Researcher: The target is a histone deacetylase from Bacillaceae, possibly a single domain of it: MSGSNLVWYASYGSNLDRNRFLCYIEGGTPTGSSKKEVGCRDKTHPLMEKEIIIPHTLYFAKNADRWNNGGVAFIGHGINNEENTLGRMYLITDEQFKDLVCQENNQISIHMDLEEVIKEQSSTFRKSWYGHIVYLGEQDQHPIFTFTSYWDLREVCYQIPSDEYLSTIIRGIKSTYKISDEDLLTYIMSKEGIKGKLSKEHIANLL

The starting binder is a nanobody: QVQLVESGGGLVQPGRSLRLSCAASGYINGIFSMAWYRQAPGKQRELVASITSDGNIKYADSVKGRFTISRDNGKNTVYLQMNSLKPEDTAVYYCNVNKYAYWGQGTQVTVSS

Predicted structure:
């Protein structure tokens, strides 16, 4: 770790599930996935983990082959203080964060300037599903970053996520927060891609 | 660990006022919204008022014109000024921070003659 800067990686999607996230660190096949992740060059586990509330709109869009062609999670580019997206963040090296973003983009390497992201609050390094890096602030003197789509929520059709994808998010939230089933149900039911498309009973069965 | 400390509840006569306060302490990466909810016996919990960090305010229709929410960002404290109280305002009032994330223990407000 000598010479590496520490950053917080914030997840709002399937990487809320710690065991799934660790596949991106160590390498391996996440539960329910047909794709083996290569992992980071540095396989050291996160130094710390904390909850984080993300003031960006969470929505589900696109069709992911690995998730039964269901929608997957993205956040809007703009800050919205009425949106309180439930996240989990992991303290890792900036090298590990870049390796994680490479895996999410199916790339061996990417050009990413985290100092630019801090200065500009966000930056698009690639026109891809996860080619936009967002600065969320600082915690314990380390910057907080996440990634989302190069498009904003107004530029995409929302899609229903698969039961398996939703179950992964639910499991991650329950392991991160002390939240009632009623509140978690309300949270999930409110999101674009789910709202008006899946019944209360359907989501309740996944809890 | 996050703690929400509520105060100001009690028993009052109809037409009188109460002021609720709630202070947040402990680890919170940011306070983006603060709110008051209430729950009467046998009823679902309902939003009473909310305020975002940039000052956007919402009220339930049943309290508009009588209740005022405010916050002190420097003290991470939210207030609810409740005027012209009615028996139907009787409930346990809960402080909430960041919507689904953090809740207080609740404070009883009882409005009766």
């Amino acid at each position: 770790m000598s010479g590496s800067n520490l950053v917080w990686y914030a997840s709002y999607g399937s990487n809320l599930d710690r065991n799934r996230f660790l596949c991106y660190i160590e390498g391996g096949t996440p539960t329910g996935s047909s794709k083996k992740e290569v992992g980071c060059r540095d396989k050291t586990h996160p130094l710390m983990e904390k909850e984080i509330i993300i003031p960006h709109t969470l929505y589900f869009a696109k069709n992911a082959d690995r998730w039964n062609n269901g929608g997957v999670a993205f956040i809007g580019h703009g800050i919205n203080n009425e949106e309180n997206t439930l996240g989990r963040m992991y303290l890792i090296t900036d090298e590990q964060f870049k390796d994680l973003v490479c895996q999410e983009n199916n790339q061996i390497s990417i050009h990413m300037d985290l100092e630019e992201v801090i200065k500009e609050q966000s930056s698009t390094f690639r026109k891809s599903w996860y080619g936009h890096i967002v600065y969320l602030g600082e915690q314990d003197q380390h910057p907080i970053f996440t990634f989302t789509s190069y498009w904003d929520l107004r530029e995409v059709c929302y899609q229903i996520p698969s039961d398996e994808y939703l179950s992964t998010i639910i499991r991650g939230i329950k392991s991160t927060y002390k939240i009632s089933d009623e509140d978690l149900l309300t949270y999930i039911m409110s999101k674009e891609g789910i709202k008006g498309k899946l019944s209360k009973e359907h989501i309740a069965n996944l809890l | 660990q996050v703690q929400l400390v509520e105060s100001g509840g009690g028993l009052v006569q109809p037409g009188r006022s109460l002021r609720l306060s709630c202070a947040a302490s402990g680890y919170i990466n940011g306070i983006f919204s603060m709110a008051w909810y209430r729950q009467a016996p046998g009823k679902q919990r309902e939003l009473v008022a909310s305020i975002t960090s940039d000052g956007n305010i919402k009220y339930a229709d049943s309290v508009k014109g009588r209740f005022t929410i405010s916050r002190d960002n420097g003290k991470n404290t939210v207030y609810l000024q409740m005027n012209s109280l009615k028996p139907e305002d009787t409930a346990v009032y809960y402080c909430n921070v960041n919507k689904y994330a953090y809740w207080g223990q609740g404070t009883q407000v009882t409005v009766s003659s």

How does it sit?

Modeller: All structures and binding outcomes here are computational predictions, and none has been measured. Numbering is sequential along each chain, without an antibody scheme.

In CDR1, the binder's Tyr27 and Asn29 lie along the target strand carrying Glu51, Ile52 and Ile53, while Phe32 rests on the target's Ile53, Pro55 and Asn81. CDR2 meets the target loop at Asn81 and Glu82. In CDR3, Asn98 and Lys99 contact the target's Asn84, Tyr102 hydrogen-bonds to its Glu51, and Tyr100 leans on a helix at Thr186 and Tyr187. Framework residues Arg45 and Trp103 engage that helix's Asp183.

Each round edits the best design so far, called the reference, and is compared with it.

Researcher: The first round changes glycine 30 to isoleucine, in CDR1. What happens?

Modeller: It is expected to be a much weaker binder. Gly30 has no lasting target contact, yet with isoleucine the nanobody has no reliable placement. The loop may need glycine's flexibility or small size. The edit is dropped.

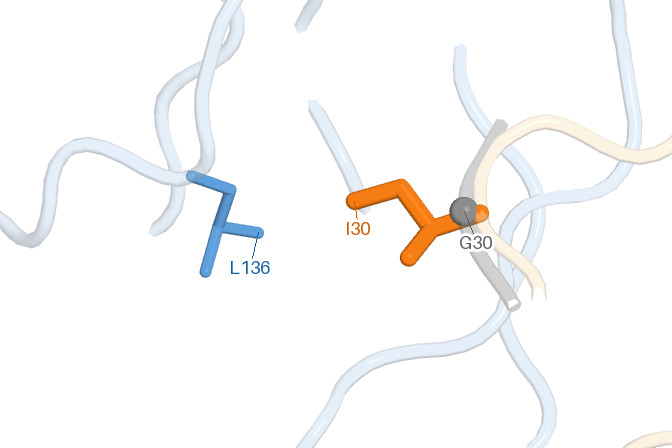
Glycine 30 to isoleucine near the target's Leu136, with the old side chain gray, the new one orange and target residues blue. Each close-up shows one of several predicted models, with close polar atoms joined by dashes; only those that persist from model to model count as bonds in the text.

Researcher: What about tyrosine 100 to threonine, in CDR3?

Modeller: That is a large predicted loss, so tyrosine stays. Its ring lies against the target's Thr186 and Tyr187, and the threonine variant cannot be placed with confidence. A short side chain probably cannot cover that helix surface.

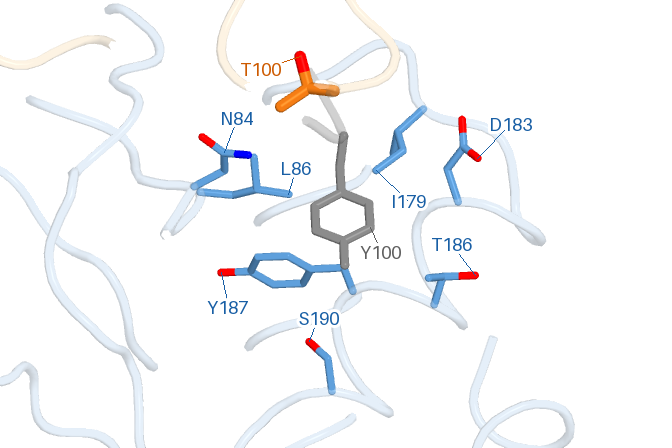
Tyrosine 100 to threonine, with the target's Asp183, Thr186 and Tyr187.

Researcher: And tyrosine 27 to phenylalanine, with aspartate 54 to arginine in CDR2?

Modeller: The pair is predicted to diminish binding sharply and is discarded. Tyr27 contacts the target's Lys50, Glu51 and Gln139 and hydrogen-bonds to the Glu51 backbone, while Asp54 only grazes the target's Asn81. No dependable complex emerges, and the lost hydroxyl cannot be separated from the reversed charge.

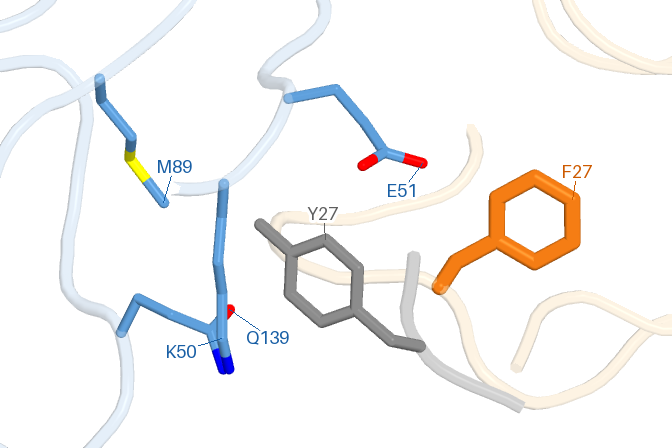
Tyrosine 27 to phenylalanine, overlaid on the earlier complex near the target's Lys50, Glu51 and Gln139.

Researcher: How does phenylalanine 32 to threonine fare, in CDR1?

Modeller: It is a far poorer predicted binder, and phenylalanine remains. The ring spans the target's Ile53, Pro55 and Asn81, whereas the variant finds no convincing fit. Threonine likely offers too little nonpolar surface for this patch.

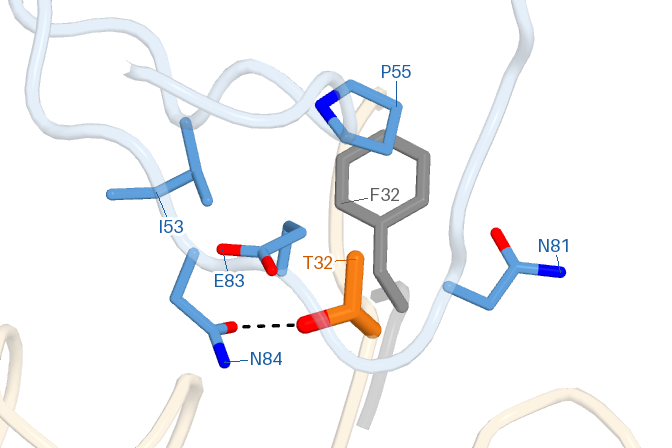
Phenylalanine 32 to threonine, with the target's Ile53, Pro55 and Asn81.

Researcher: Next is tyrosine 27 to arginine.

Modeller: This is predicted to boost binding and becomes the reference. Arg27 trades tyrosine's contacts for a salt bridge to the target's Asp140, though it sits near the like-charged Lys50. The binder's Asn29 gains a hydrogen bond to the target's Glu51 backbone and contact with Met89, while Phe32 slips off Pro55 and Asn81. The salt bridge and resettled loop plausibly outweigh those costs.

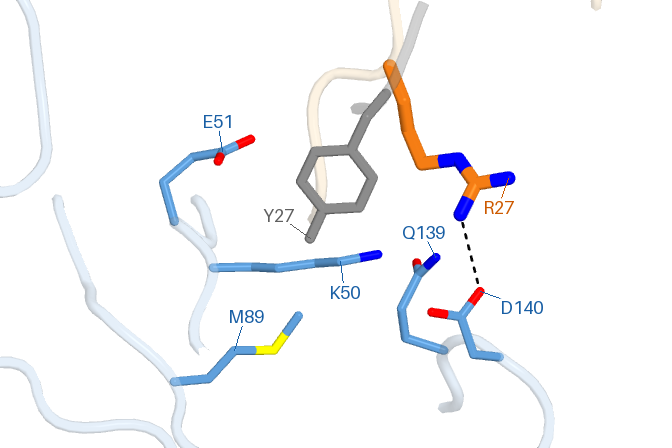
Tyrosine 27 to arginine, with the target's Lys50, Glu51 and Asp140.

Researcher: What of asparagine 29 to glutamine, in the same loop?

Modeller: The predicted loss is large, so the reference stands. Asn29 hydrogen-bonds to the target's Glu51, pairs backbones with Ile53 and nestles against Ile52 and Met89. With glutamine, the placement is uncertain. The extra methylene may not fit this particular loop arrangement.

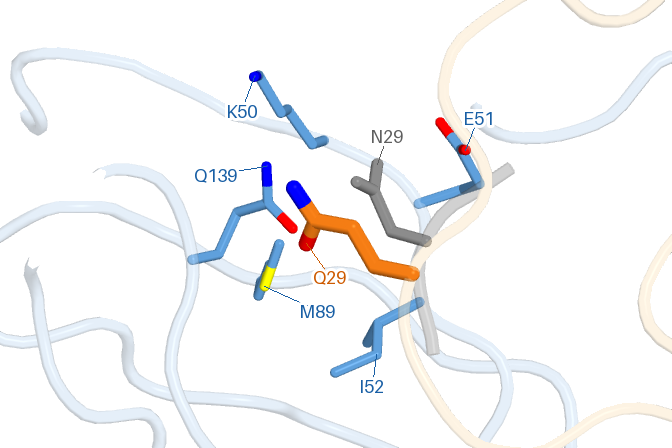
Asparagine 29 to glutamine, overlaid on the earlier complex near the target's Glu51, Ile52 and Met89.

Researcher: Now take arginine 27 to tyrosine, asparagine 29 to glutamine, serine 33 to tyrosine and asparagine 56 to lysine together.

Modeller: This is expected to be a stronger binder, and all four edits carry forward. In CDR2, Asn56 only brushes the target's Glu82, whereas Lys56 lies along it and forms a salt bridge. Tyr33 also meets Glu82, replacing serine's hydrogen bonds to the target's Asn84.

Tyr27 gives up the Asp140 bridge and rests on the target's Lys50. Gln29 loses asparagine's strand hydrogen bonds but contacts the target's Ile52 and Gln139, and the binder's Phe32 regains Pro55 and Asn81. No single edit can take the credit, but glutamine's effect at 29 evidently depends on its company.

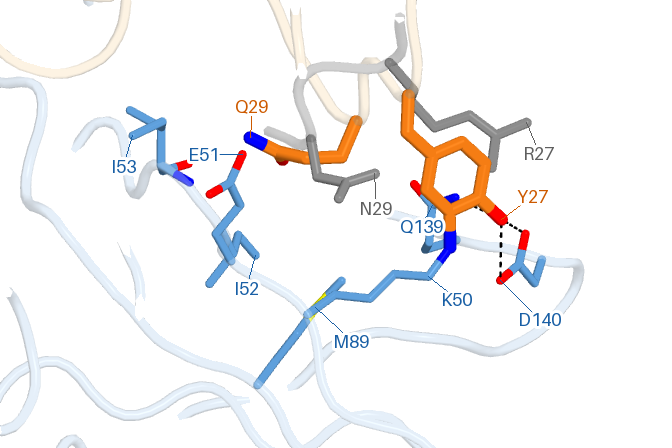
Asparagine 29 to glutamine and arginine 27 to tyrosine, with the target's Lys50, Ile52, Gln139 and Asp140.

Researcher: What does tyrosine 27 to proline do?

Modeller: It makes a much poorer predicted binder and is set aside. Proline scarcely reaches the target's Lys50, where tyrosine rests, although the binder's Tyr100 picks up Asp183. Proline's restricted backbone may distort CDR1.

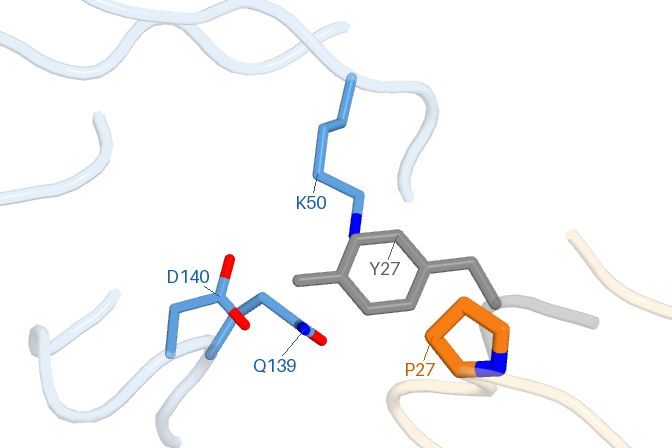
Tyrosine 27 to proline, with the target's Lys50, Gln139 and Asp140.

Researcher: And phenylalanine 32 to methionine?

Modeller: Binding is predicted to diminish greatly, so phenylalanine is retained. Methionine touches the same target residues, Ile53, Pro55 and Asn81, and the binder's Tyr100 adds Asn84 and Leu86. However, the binder's Asp54 and Lys99 lose hydrogen bonds to the target's Asn81, Glu82 and Asn84. A rigid ring may support the surrounding interface better than a flexible chain.

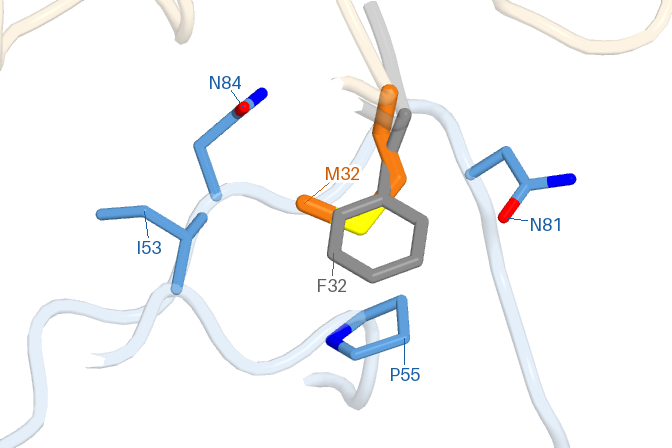
Phenylalanine 32 to methionine, with the target's Ile53, Pro55 and Asn81.

Researcher: How about tyrosine 102 to isoleucine, in CDR3?

Modeller: That is a predicted loss and is not kept. Tyr102 both lies against the target's Glu51 and hydrogen-bonds to it, while isoleucine makes no lasting contact. The carboxylate seems to suit a long side chain tipped with a hydrogen-bond donor.

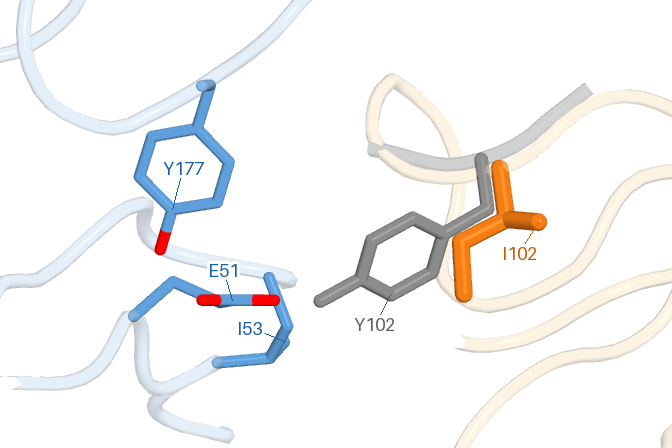
Tyrosine 102 to isoleucine, with the target's Glu51, Ile53 and Tyr177.

Researcher: Suppose phenylalanine 32 to tyrosine comes with lysine 56 to serine.

Modeller: The result is expected to be a far weaker binder, with neither edit kept. No trustworthy arrangement is found. Serine cannot reproduce lysine's salt bridge to the target's Glu82, and tyrosine adds a hydroxyl near its Ile53 and Pro55. Either could matter.

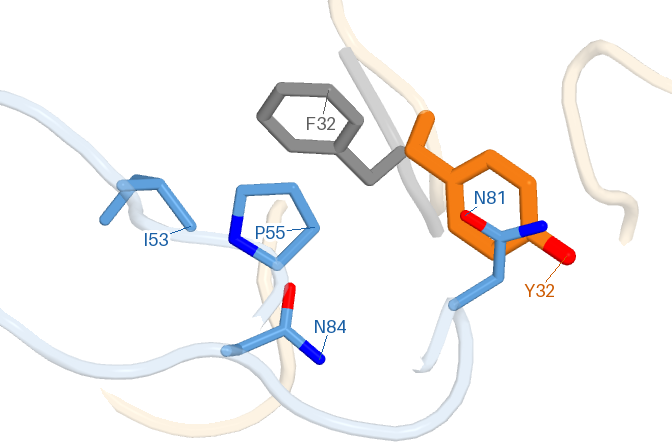
Phenylalanine 32 to tyrosine, with the target's Ile53, Pro55 and Asn81.

Researcher: Then glutamine 29 to leucine, threonine 52 to valine, aspartate 54 to tyrosine and tyrosine 100 to phenylalanine?

Modeller: They bring a large predicted loss, leaving the reference unchanged. The originals contact the target's Ile52 and Gln139, its Asn81 and Glu82, and its helix, with Asp54 hydrogen-bonding to Asn81. The variant has no settled position. Every edit reduces polarity, which may suit these partly polar surfaces badly, but none is isolated.

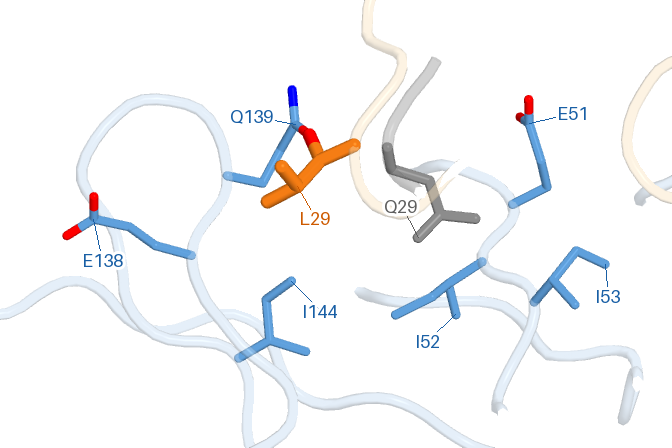
Glutamine 29 to leucine, with the target's Ile52, Glu138 and Gln139.

Researcher: What follows from tyrosine 27 to glutamine?

Modeller: It is a poorer predicted binder, so tyrosine stays. Glutamine only skims the target's Lys50 and Asp140, and the backbone of the binder's Lys99 loses its hydrogen bond to Asn84. Glutamine offers neither a ring nor arginine's charge, which may account for the drop.

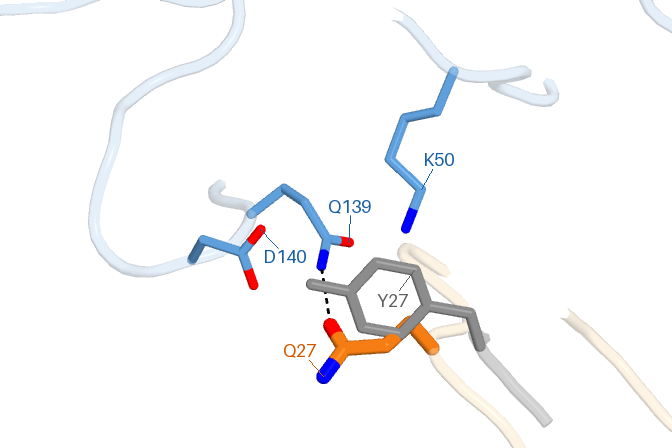
Tyrosine 27 to glutamine, with the target's Lys50, Gln139 and Asp140.

Researcher: And tyrosine 27 to phenylalanine, with serine 53 to isoleucine in CDR2?

Modeller: Together they are a predicted gain and form the new reference. The binder's Ile53 lies against the target's Asn81, where serine made a hydrogen bond. Phe27 leaves the target's Lys50 without finding a lasting partner, and the Lys99 backbone bond to Asn84 disappears here too. Better coverage of Asn81 may help, but the contacts do not clearly explain the gain, and neither edit is tested alone.

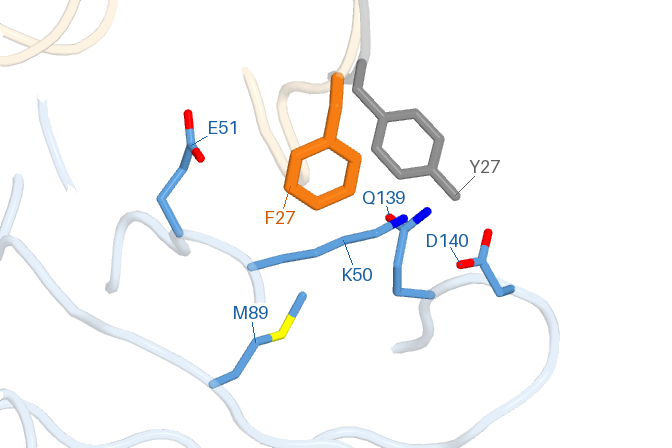
Tyrosine 27 to phenylalanine, with the target's Lys50, Glu51 and Gln139.

Researcher: Consider glutamine 29 to methionine, threonine 52 to aspartate, isoleucine 53 to valine and tyrosine 100 to valine.

Modeller: The set is predicted to diminish binding steeply and is dropped. Contacts with the target's Ile52, Asn81, Glu82, Leu86 and helix give way to an unresolved placement. Asp52 might repel the target's Glu82, and Val100 removes the ring as threonine did, but individual effects are unknown.

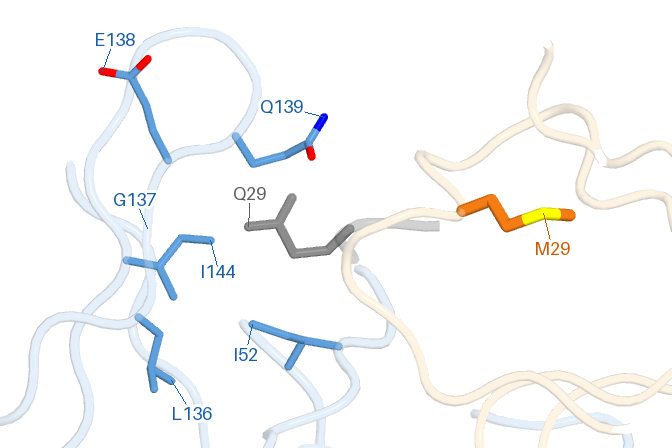
Glutamine 29 to methionine, overlaid on the earlier complex near the target's Ile52, Leu136 and Gln139.

Researcher: What about phenylalanine 27 to glutamine, tyrosine 33 to glutamine, isoleucine 53 to asparagine and tyrosine 102 to histidine?

Modeller: This is a much poorer predicted binder, and the reference holds. Both glutamines barely reach the target, much like their predecessors. Asn53 hydrogen-bonds to the target's Asn81 and His102 to its Glu51, but both lose the earlier close packing. The binder's Asn98, Lys99 and Ala101 also shed contacts with Asn84, Glu82 and Tyr177, respectively. Hydrogen bonds alone may not replace a snug fit.

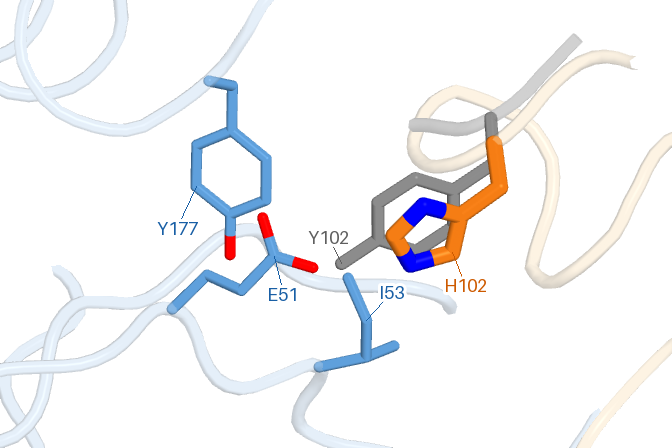
Tyrosine 102 to histidine, with the target's Glu51, Ile53 and Tyr177.

Researcher: And tyrosine 33 to asparagine, with lysine 56 to histidine?

Modeller: That is expected to be a much weaker binder, so neither carries forward. Either residue at 33 only brushes the target's Asn81 and Asn84. His56 keeps contact with Glu82, but a hydrogen bond replaces the salt bridge, and the binder's Trp103 no longer rests on Asp183. Losing the charge is a plausible cause, though not an isolated one.

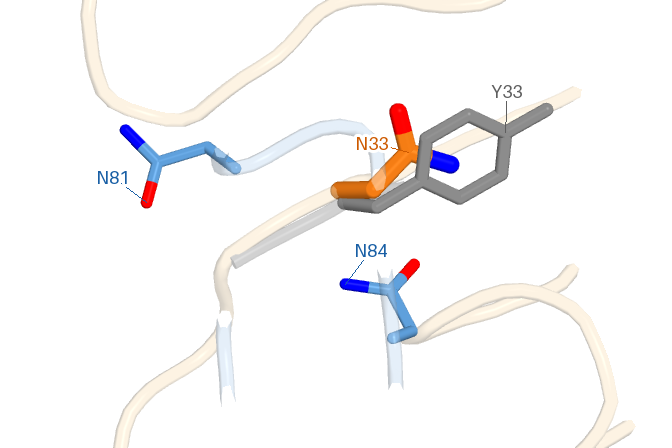
Tyrosine 33 to asparagine, with the target's Asn81 and Asn84.

Researcher: How do threonine 52 to leucine, isoleucine 53 to serine, lysine 56 to alanine and alanine 101 to aspartate fare?

Modeller: They give a large predicted loss and are discarded. The original CDR2 residues cover the target's Asn81 and Glu82, and Ala101 in CDR3 touches its Tyr177. The variant yields no credible complex. Removing the Lys56 salt bridge or placing a charge beside Tyr177 could each contribute.

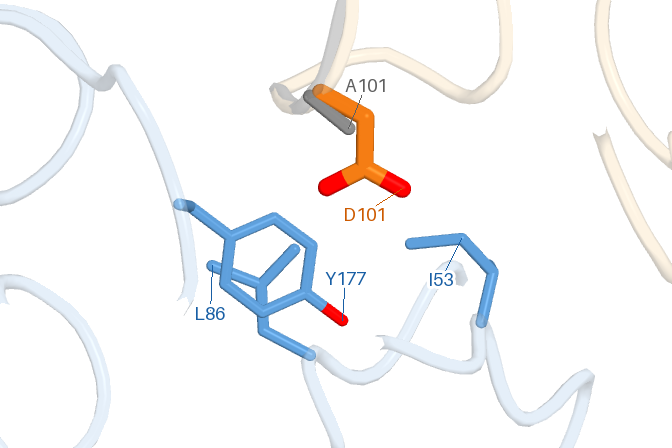
Alanine 101 to aspartate, overlaid on the earlier complex near the target's Ile53, Leu86 and Tyr177.

Researcher: Which design is best overall?

Modeller: The one that differs from the start by Phe27, Gln29, Tyr33, Ile53 and Lys56. It is a far better predicted binder, with a confidently modelled interface: QVQLVESGGGLVQPGRSLRLSCAASGFIQGIFYMAWYRQAPGKQRELVASITIDGKIKYADSVKGRFTISRDNGKNTVYLQMNSLKPEDTAVYYCNVNKYAYWGQGTQVTVSS

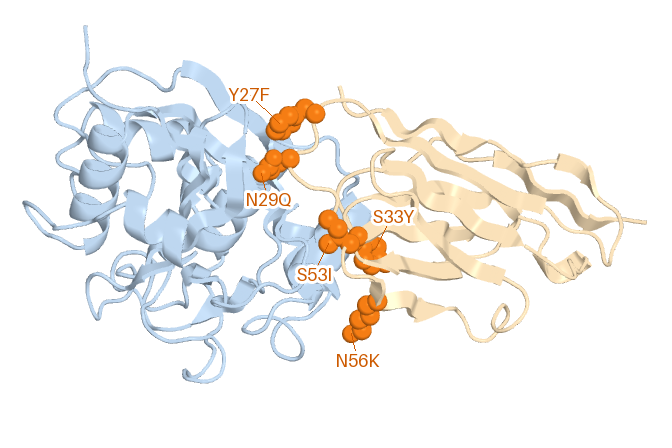
The final complex, with the target pale blue, the binder pale orange and side chains that differ from the start as orange spheres.

Researcher: So what does this target want from a binder?

Modeller: The predictions favor aromatic residues at three binder positions: Phe32 on the target's Ile53, Pro55 and Asn81; Tyr100 on Leu86, Thr186 and Tyr187; and Tyr102 hydrogen-bonded to Glu51. Single edits support each.

They also favor positive partners for the target's acids, with Lys56 and Lys58 at Glu82, and Arg45, alongside Trp103, at Asp183. The binder's Thr52, Ile53 and Asp54 surround Asn81, Asn98 and Lys99 meet Asn84, and small Ala101 fits against Tyr177. These assignments are less certain, resting on contacts or combined edits.

In CDR1, Gln29 on the target's Ile52 depends on context, and position 27 can take arginine or an aromatic ring in the right setting. The predictions argue against proline or glutamine at 27, a bulky replacement for Gly30, removing the rings at 32, 100 or 102 and, more tentatively, giving up the charge at 56.